# A nanobody against an IS3 family transposase

The binder covered a largely helical surface on an IS3 family transposase from Streptomyces, where hydrophobic side chains lie among charged and polar ones. All structures and binding effects described here came from computation, not experiment.

Target sequence: MSAICRFIHAEKANYPVTLLCRAMKTARSTYYSWMAGREAREARRQADKALPHEITVIHLASRKNYGVPRVTAALRRQGRVVNHKRVTRIMREHRIAGNSRRTGRRSLTKADTKAAPSPD

Starting nanobody: QVQLQESGGGLVQAGGSLRLSCAAAGRTSSIAFMGWFRQAPGKEREFVGTMSWRSGRTYYADSVKGRFIISRDNAKNTVYLQMNSLKPEDTAVYYCAAFPFDPETDEFYEYWGQGTQVTVSS

Structure prediction before any mutation:
């Protein structure tokens, strides 16, 4: 199904979508639903390209106190669909680390110790 | 007004290769694209791949991408399907289809071959 939609999408410059759909025995609604999903995925990819900057802003706004869990929560409050794994990778790549509270003084180290043998 | 003749099917062991041919005859000058479809027993016919005749661009189902290659003979109205790294899941009757476009009626027409059996043993 997605391959037929990719074909229709590529050929729509030459032939009307209505005719391409008829030829390929595919409902127009199927093609347009596929297009909407494609656009949503592309919007998500573009938003993720901005993610390192957003993480840096959140981290600085916390006076460099926020680590992965609180950065992730802050991103989610702003409407981002992210998980700890992605935020961890980006923070590591940009050498961004938060400060632990007294009981979680080395929260990244505690999380690493707990998670080190079974990542993700 | 377009007649399609498939050939090249047969029995092959998993990991093997086959090359299917589809010769188009008749009023072939208006063909806009040609493609390959397949139907396994008890399943609906599924898309395998297509070639846009004008541009030569090809499009493949995800299940065959990287293993199957559509090509054509520039001197003939013949399209080929090179099937590599065949799996038992590729077992099906393979059909060639041609879609001529008629600008006077503003319509695509569709023509189908008789099908050729491909059987991949494990």
């Amino acid at each position: 199904m997605s391959a037929i939609c990719r074909f229709i999408h590529a050929e729509k410059a030459n032939y009307p979508v209505t005719l391409l759909c008829r030829a390929m025995k595919t409902a127009r609604s199927t093609y347009y639903s596929w297009m909407a999903g494609r656009e949503a995925r592309e919007a998500r990819r573009q938003a993720d390209k901005a993610l390192p900057h957003e993480i840096t802003v959140i981290h600085l706004a916390s006076r460099k106190n926020y680590g992965v869990p609180r950065v992730t929560a802050a991103l989610r409050r702003q409407g981002r669909v992210v998980n700890h794994k992605r935020v961890t990778r980006i923070m590591r790549e940009h050498r961004i680390a938060g400060n632990s509270r007294r009981t979680g003084r080395r929260s990244l180290t505690k999380a690493d110790t707990k998670a080190a043998p079974s990542p993700d | 007004q377009v007649q399609l003749q498939e050939s090249g099917g047969g029995l092959v062991q998993a990991g093997g290769s086959l090359r299917l041919s589809c010769a188009a005859a008749g009023r072939t000058s208006s063909i806009a694209f040609m493609g390959w479809f397949r139907q396994a027993p008890g399943k609906e016919r599924e898309f395998v791949g297509t070639m846009s005749w004008r541009s030569g661009r090809t499009y493949y189902a995800d299940s065959v991408k990287g293993r199957f290659i559509i090509s054509r003979d520039n001197a003939k109205n013949t399209v080929y399907l090179q099937m590599n790294s065949l799996k038992p899941e590729d077992t099906a009757v393979y059909y060639c289809a041609a879609f001529p476009f008629d600008p006077e009626t503003d319509e695509f027409y569709e023509y189908w071959g008789q099908g050729t059996q491909v059987t991949v043993s494990s």

Residues are numbered sequentially along each chain, not by an antibody scheme. Each candidate was built on, and compared with, the template, meaning the best design up to that point.

## CDR1 and CDR3 on the hydrophobic face

When F33A was made in CDR1, predicted binding went down. The phenylalanine had rested against target F7 and L20, and with alanine no reliable pose emerged. A methyl group was probably too small to cover that patch.

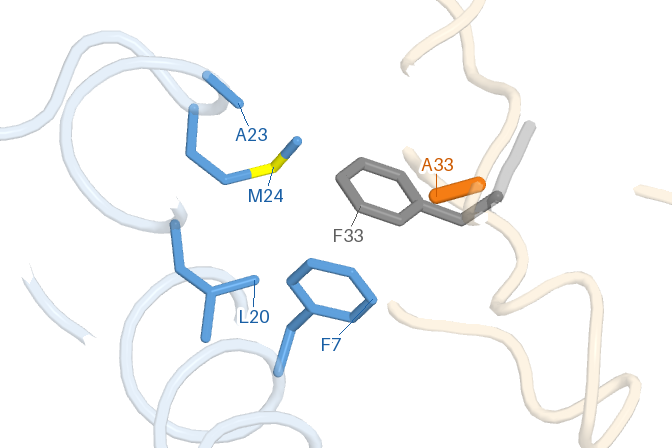
F33A beside target F7, L20, A23 and M24, with the old side chain gray, the new one orange and target residues blue. Dashes in these pictures mark polar contacts in a single prediction; some don't hold up in repeat predictions, and the text doesn't count them.

As for F101Y in CDR3, the binder ended up binding better in the model, and this became the template. Phenylalanine had touched target Y15 and L19, whereas tyrosine kept only Y15. The contacts did not explain the gain.

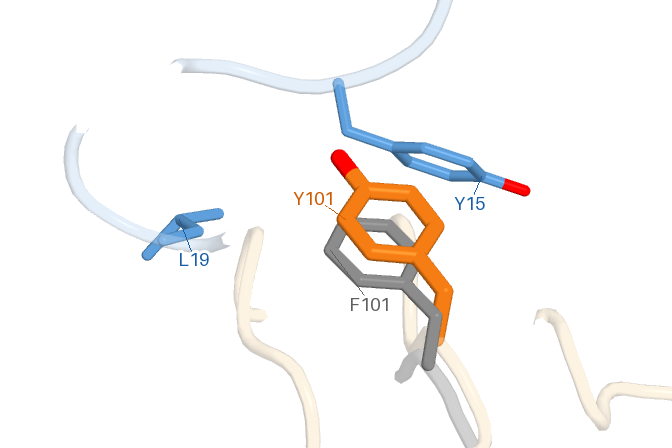
F101Y with target Y15 and L19.

## Around target N14 and Y15

R54K in CDR2 weakened predicted binding. Arginine had lain against target N14 and hydrogen-bonded to it, while lysine only grazed it. Binder F33 picked up contact with target L20, but in this pose that apparently did not make up for the lost bond.

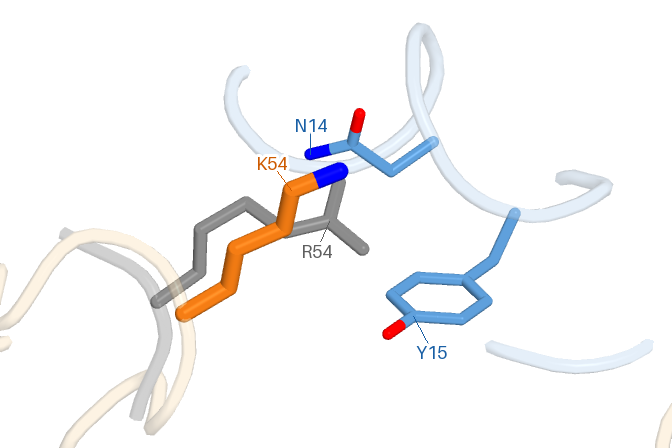
R54K with target N14 and Y15.

With A32W in CDR1, the complex was expected to form far less readily. Alanine had sat directly against target Y15, and tryptophan gave no credible pose, most likely because there was no room for an indole.

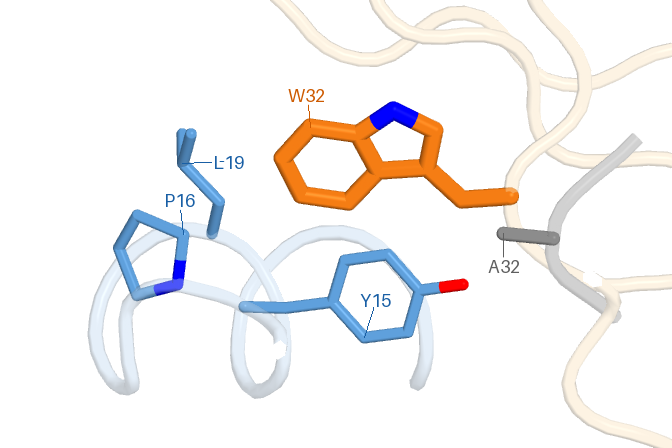
A32W with target Y15, P16 and L19.

## The two flanks of the site

Making Y59R in CDR2 sent computed binding down. Both side chains lay against target R6 and F7, so the partners were unchanged. The swap may have cost aromatic packing while putting a positive charge beside R6.

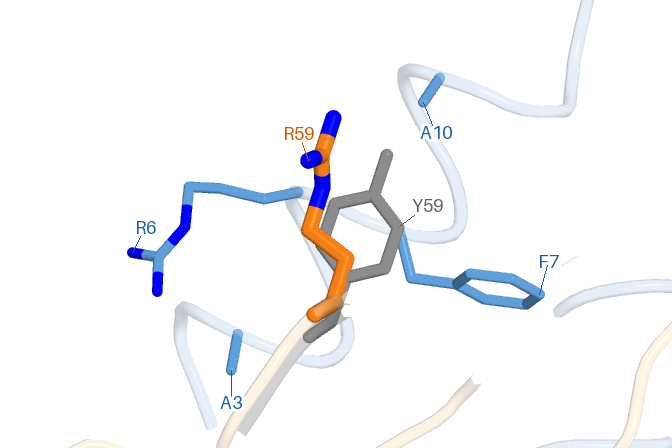
Y59R with target A3, R6, F7 and A10.

As for F108E in CDR3, the binder was predicted to bind about as well as before. The ring had covered target Y15, L19, L20 and A23. In a shifted pose, glutamate touched T18 and L19, hydrogen-bonded to T18 and the L19 backbone, and formed a salt bridge with R22. Binder F33, F47 and Y59 also gained or lost contacts. New polar bonds seemed to offset lost hydrophobic packing, and the template kept F108.

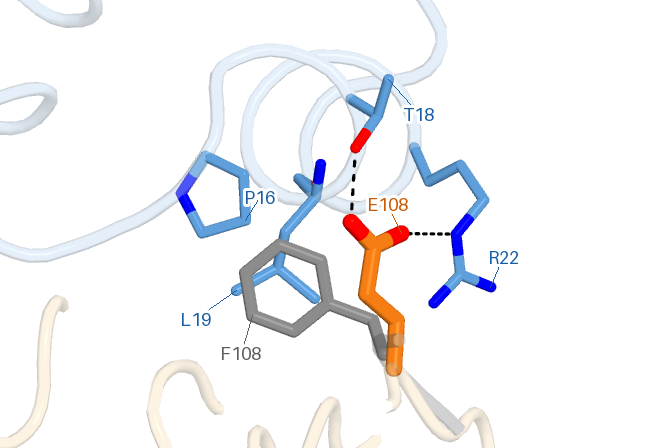
F108E with target P16, T18, L19 and R22, the old binder laid onto the new pose.

## CDR3 and CDR2 along the helices

Y101D sharply weakened modelled binding. The ring that had leaned on target Y15 was gone, and no dependable pose remained. Since phenylalanine and tyrosine both fitted here, a short, charged side chain probably suited this nonpolar spot poorly.

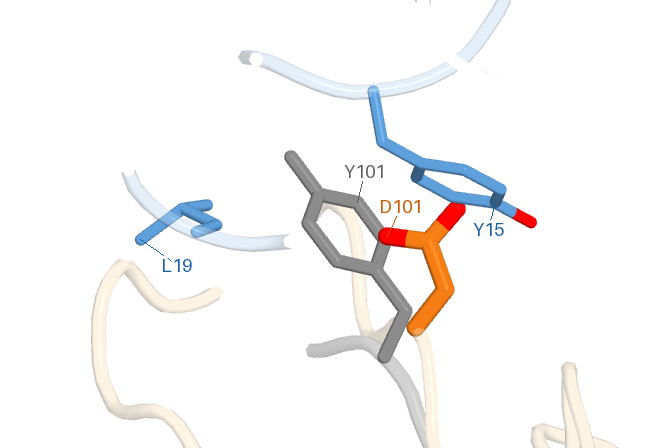
Y101D with target Y15 and L19, the variant laid onto the earlier design's pose.

With S55G+F99D+Y109G+E110D, the complex was predicted to form much less readily, and the binder could not be placed with confidence. Previously S55 had brushed target E11, F99 had rested on A23, and E110 had paired with K25, while Y109 had no consistent partner. A shortened salt bridge or glycine-loosened loops could have contributed, but no single swap could be blamed.

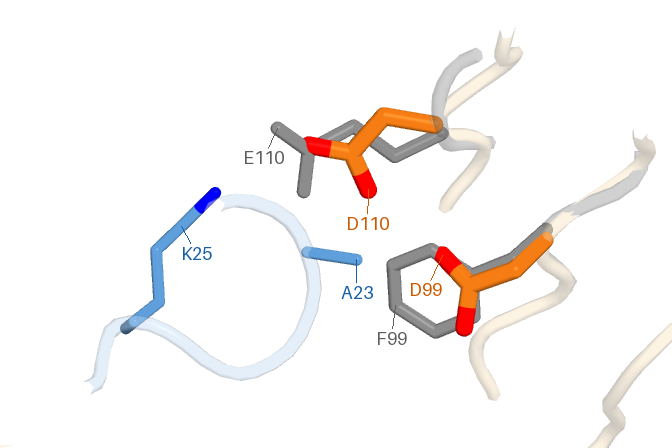
F99D and E110D with target A23 and K25, the variant laid onto the earlier design's pose.

When Y59K was made, predicted binding fell steeply. Tyrosine's packing on target R6 and F7 gave way to no convincing pose at all. Together with Y59R, this suggested that the position preferred a ring to a flexible, positively charged chain.

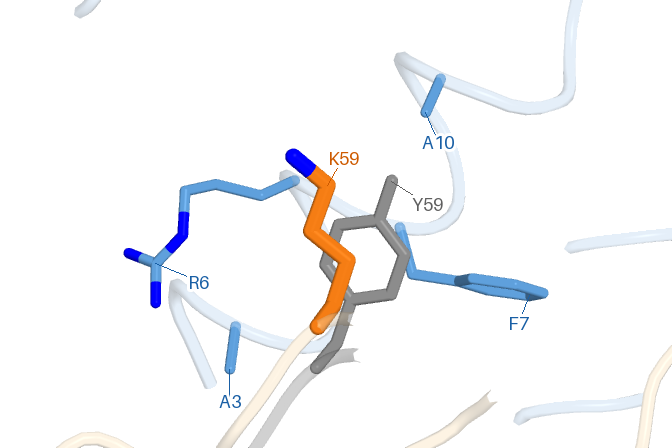
Y59K with target A3, R6, F7 and A10.

As for F33L+R54K+Y59W+P100G, the binder ended up with better computed binding, and all these swaps entered the template. The pose shifted. Tryptophan spread across target A3, I4, F7 and M24, where tyrosine had touched R6 and F7. L33 kept target F7 but gave up M24. K54 lay against target N14 and Y15, hydrogen-bonding to the N14 backbone and, through its own backbone, to Y15. G100 skimmed target L19, whereas proline had made no steady contact.

Elsewhere, binder A32 gained a backbone hydrogen bond to target Y15, F37 reached K25 and T50 reached M24. Binder K65 was no longer near the like-charged target R6, while F47 lost I4 and Y101 lost Y15. This candidate could not apportion credit, but it showed that R54K, unfavorable alone, could belong to a favorable combination.

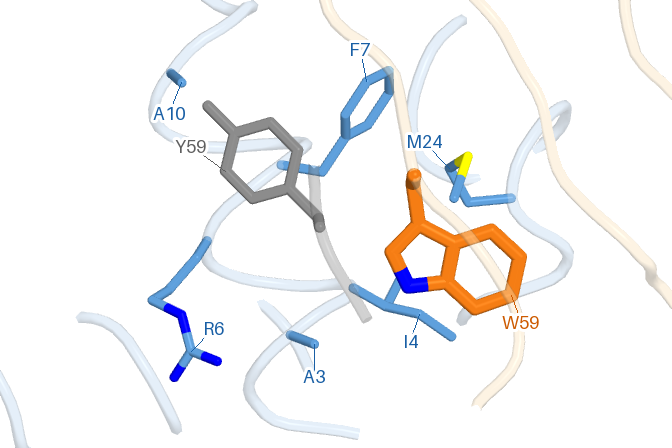
Y59W with target A3, I4, R6, F7, A10 and M24.

F99D improved predicted binding and was carried into the template. Aspartate touched target A23 just as phenylalanine had, so the contacts offered no explanation. The swap had also been in the poorly ranked S55G+F99D+Y109G+E110D group, which was therefore little guide to its effect alone on this template.

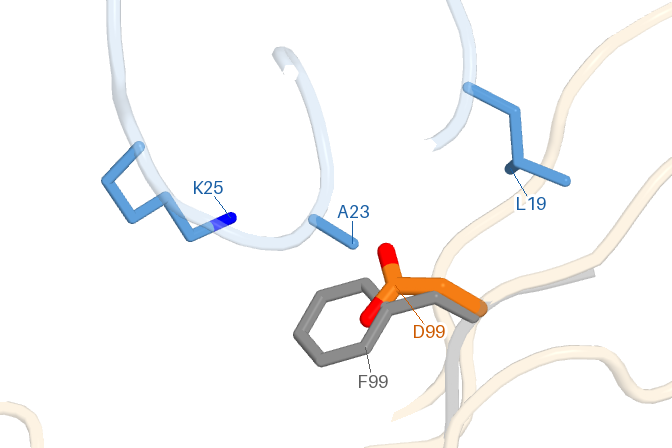
F99D with target L19, A23 and K25.

## CDR2 over target F7 and E11

With L33F+S52N+K54R+W59Y, the complex was expected to form less readily. The pose moved, and F33 touched target E11 and L20 as well as leucine's partners, F7 and Y15. N52 kept serine's hydrogen bond to E11. However, R54 lost lysine's hold on target N14 and Y15, and Y59 left A3, I4 and M24, lying on F7, A10 and E11 and hydrogen-bonding to E11. Binder D62 gained a salt bridge with target R6, but the hydrogen bonds from binder A32 and S55 disappeared. The gains apparently fell short of the losses, with no swap singled out.

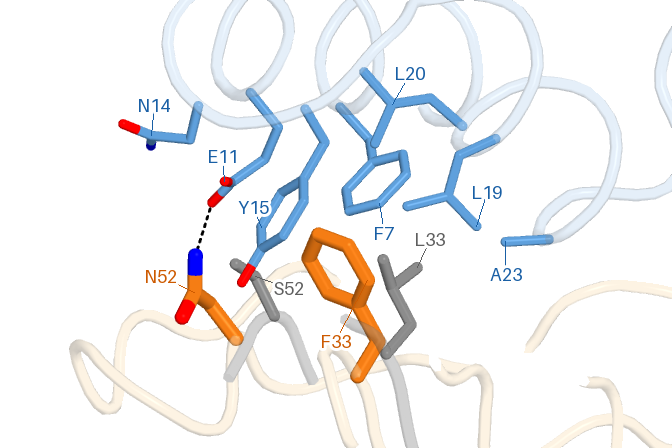
L33F and S52N with target F7, E11, N14, Y15, L19, L20 and A23.

Making R57W drove modelled binding far down. Arginine had lain along target F7 and A10 and formed a salt bridge with E11. Tryptophan, bulky and unable to pair with that charge, yielded no trustworthy pose.

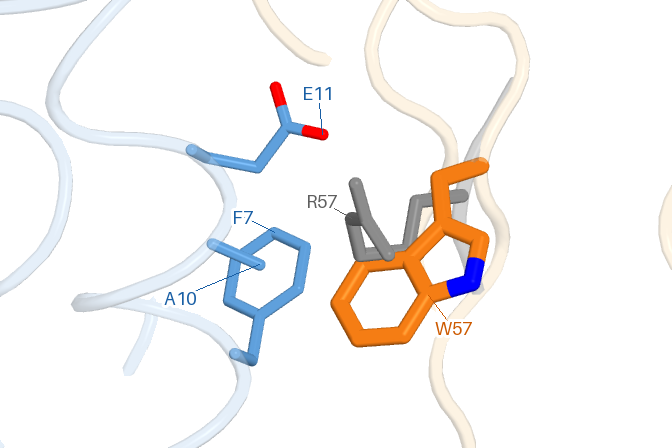
R57W with target F7, A10 and E11.

As for W59Y alone, the binder was predicted to bind worse. Tyrosine touched the same target A3, I4, F7 and M24, but its smaller ring presumably covered them less fully. Binder A32 lost target L19 and L33 lost Y15, while Y101 gained P16 and L19. This isolated a preference for tryptophan in this template.

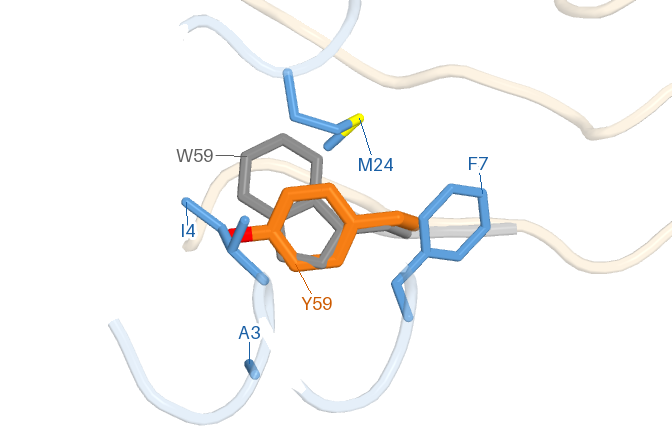
W59Y with target A3, I4, F7 and M24.

S55V greatly weakened predicted binding. Serine had hydrogen-bonded to target E11, whereas valine only brushed E11 and N14. The A32 contact with target L19 and the L33 contact with Y15 also went. Removing a hydroxyl beside a carboxylate was the likely cost.

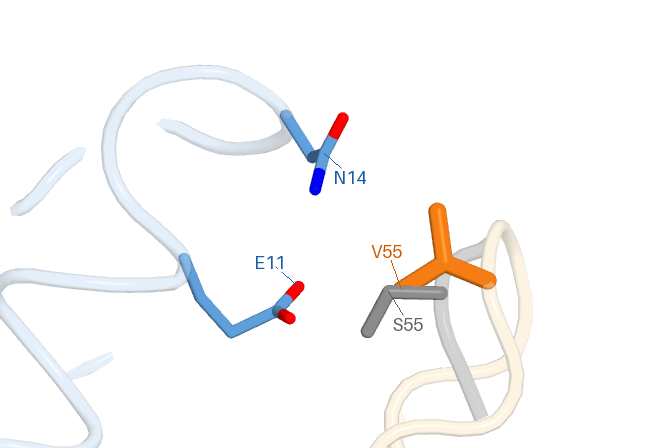
S55V with target E11 and N14.

## What the target wants

The best design carried F33L+R54K+Y59W+F99D+P100G+F101Y. Its predicted binding was far better than the starting nanobody's, with moderate confidence in the interface.

Final nanobody: QVQLQESGGGLVQAGGSLRLSCAAAGRTSSIALMGWFRQAPGKEREFVGTMSWKSGRTWYADSVKGRFIISRDNAKNTVYLQMNSLKPEDTAVYYCAADGYDPETDEFYEYWGQGTQVTVSS

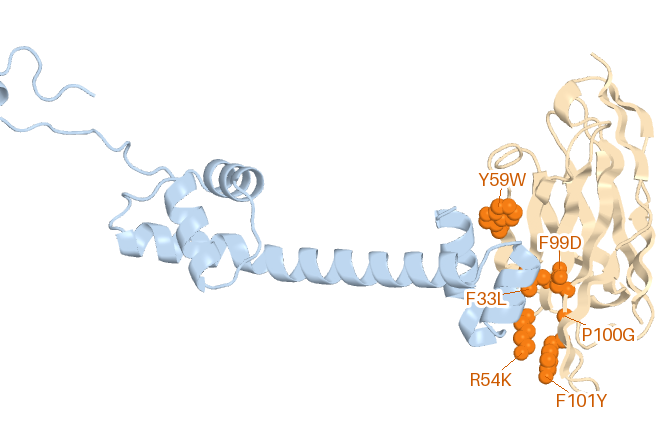
The final complex, with the target pale blue, the binder pale orange and side chains that differ from the start as orange spheres.

The predictions favored hydrophobic cover over target F7 and its neighbors, with tryptophan at binder position 59 and leucine or phenylalanine at 33. Around target E11 they favored polar partners, namely binder S52, S55 and the positively charged R57. Against target Y15 they favored a small residue at 32, with K54 alongside only in the shifted pose.

In CDR3, they preferred aspartate at 99 and tyrosine at 101, accepted phenylalanine or glutamate at 108, and retained E110 against target K25. They argued against bulk at 32, alanine at 33, a positive charge at 59, aspartate at 101, and hydrophobic replacements at 55 or 57.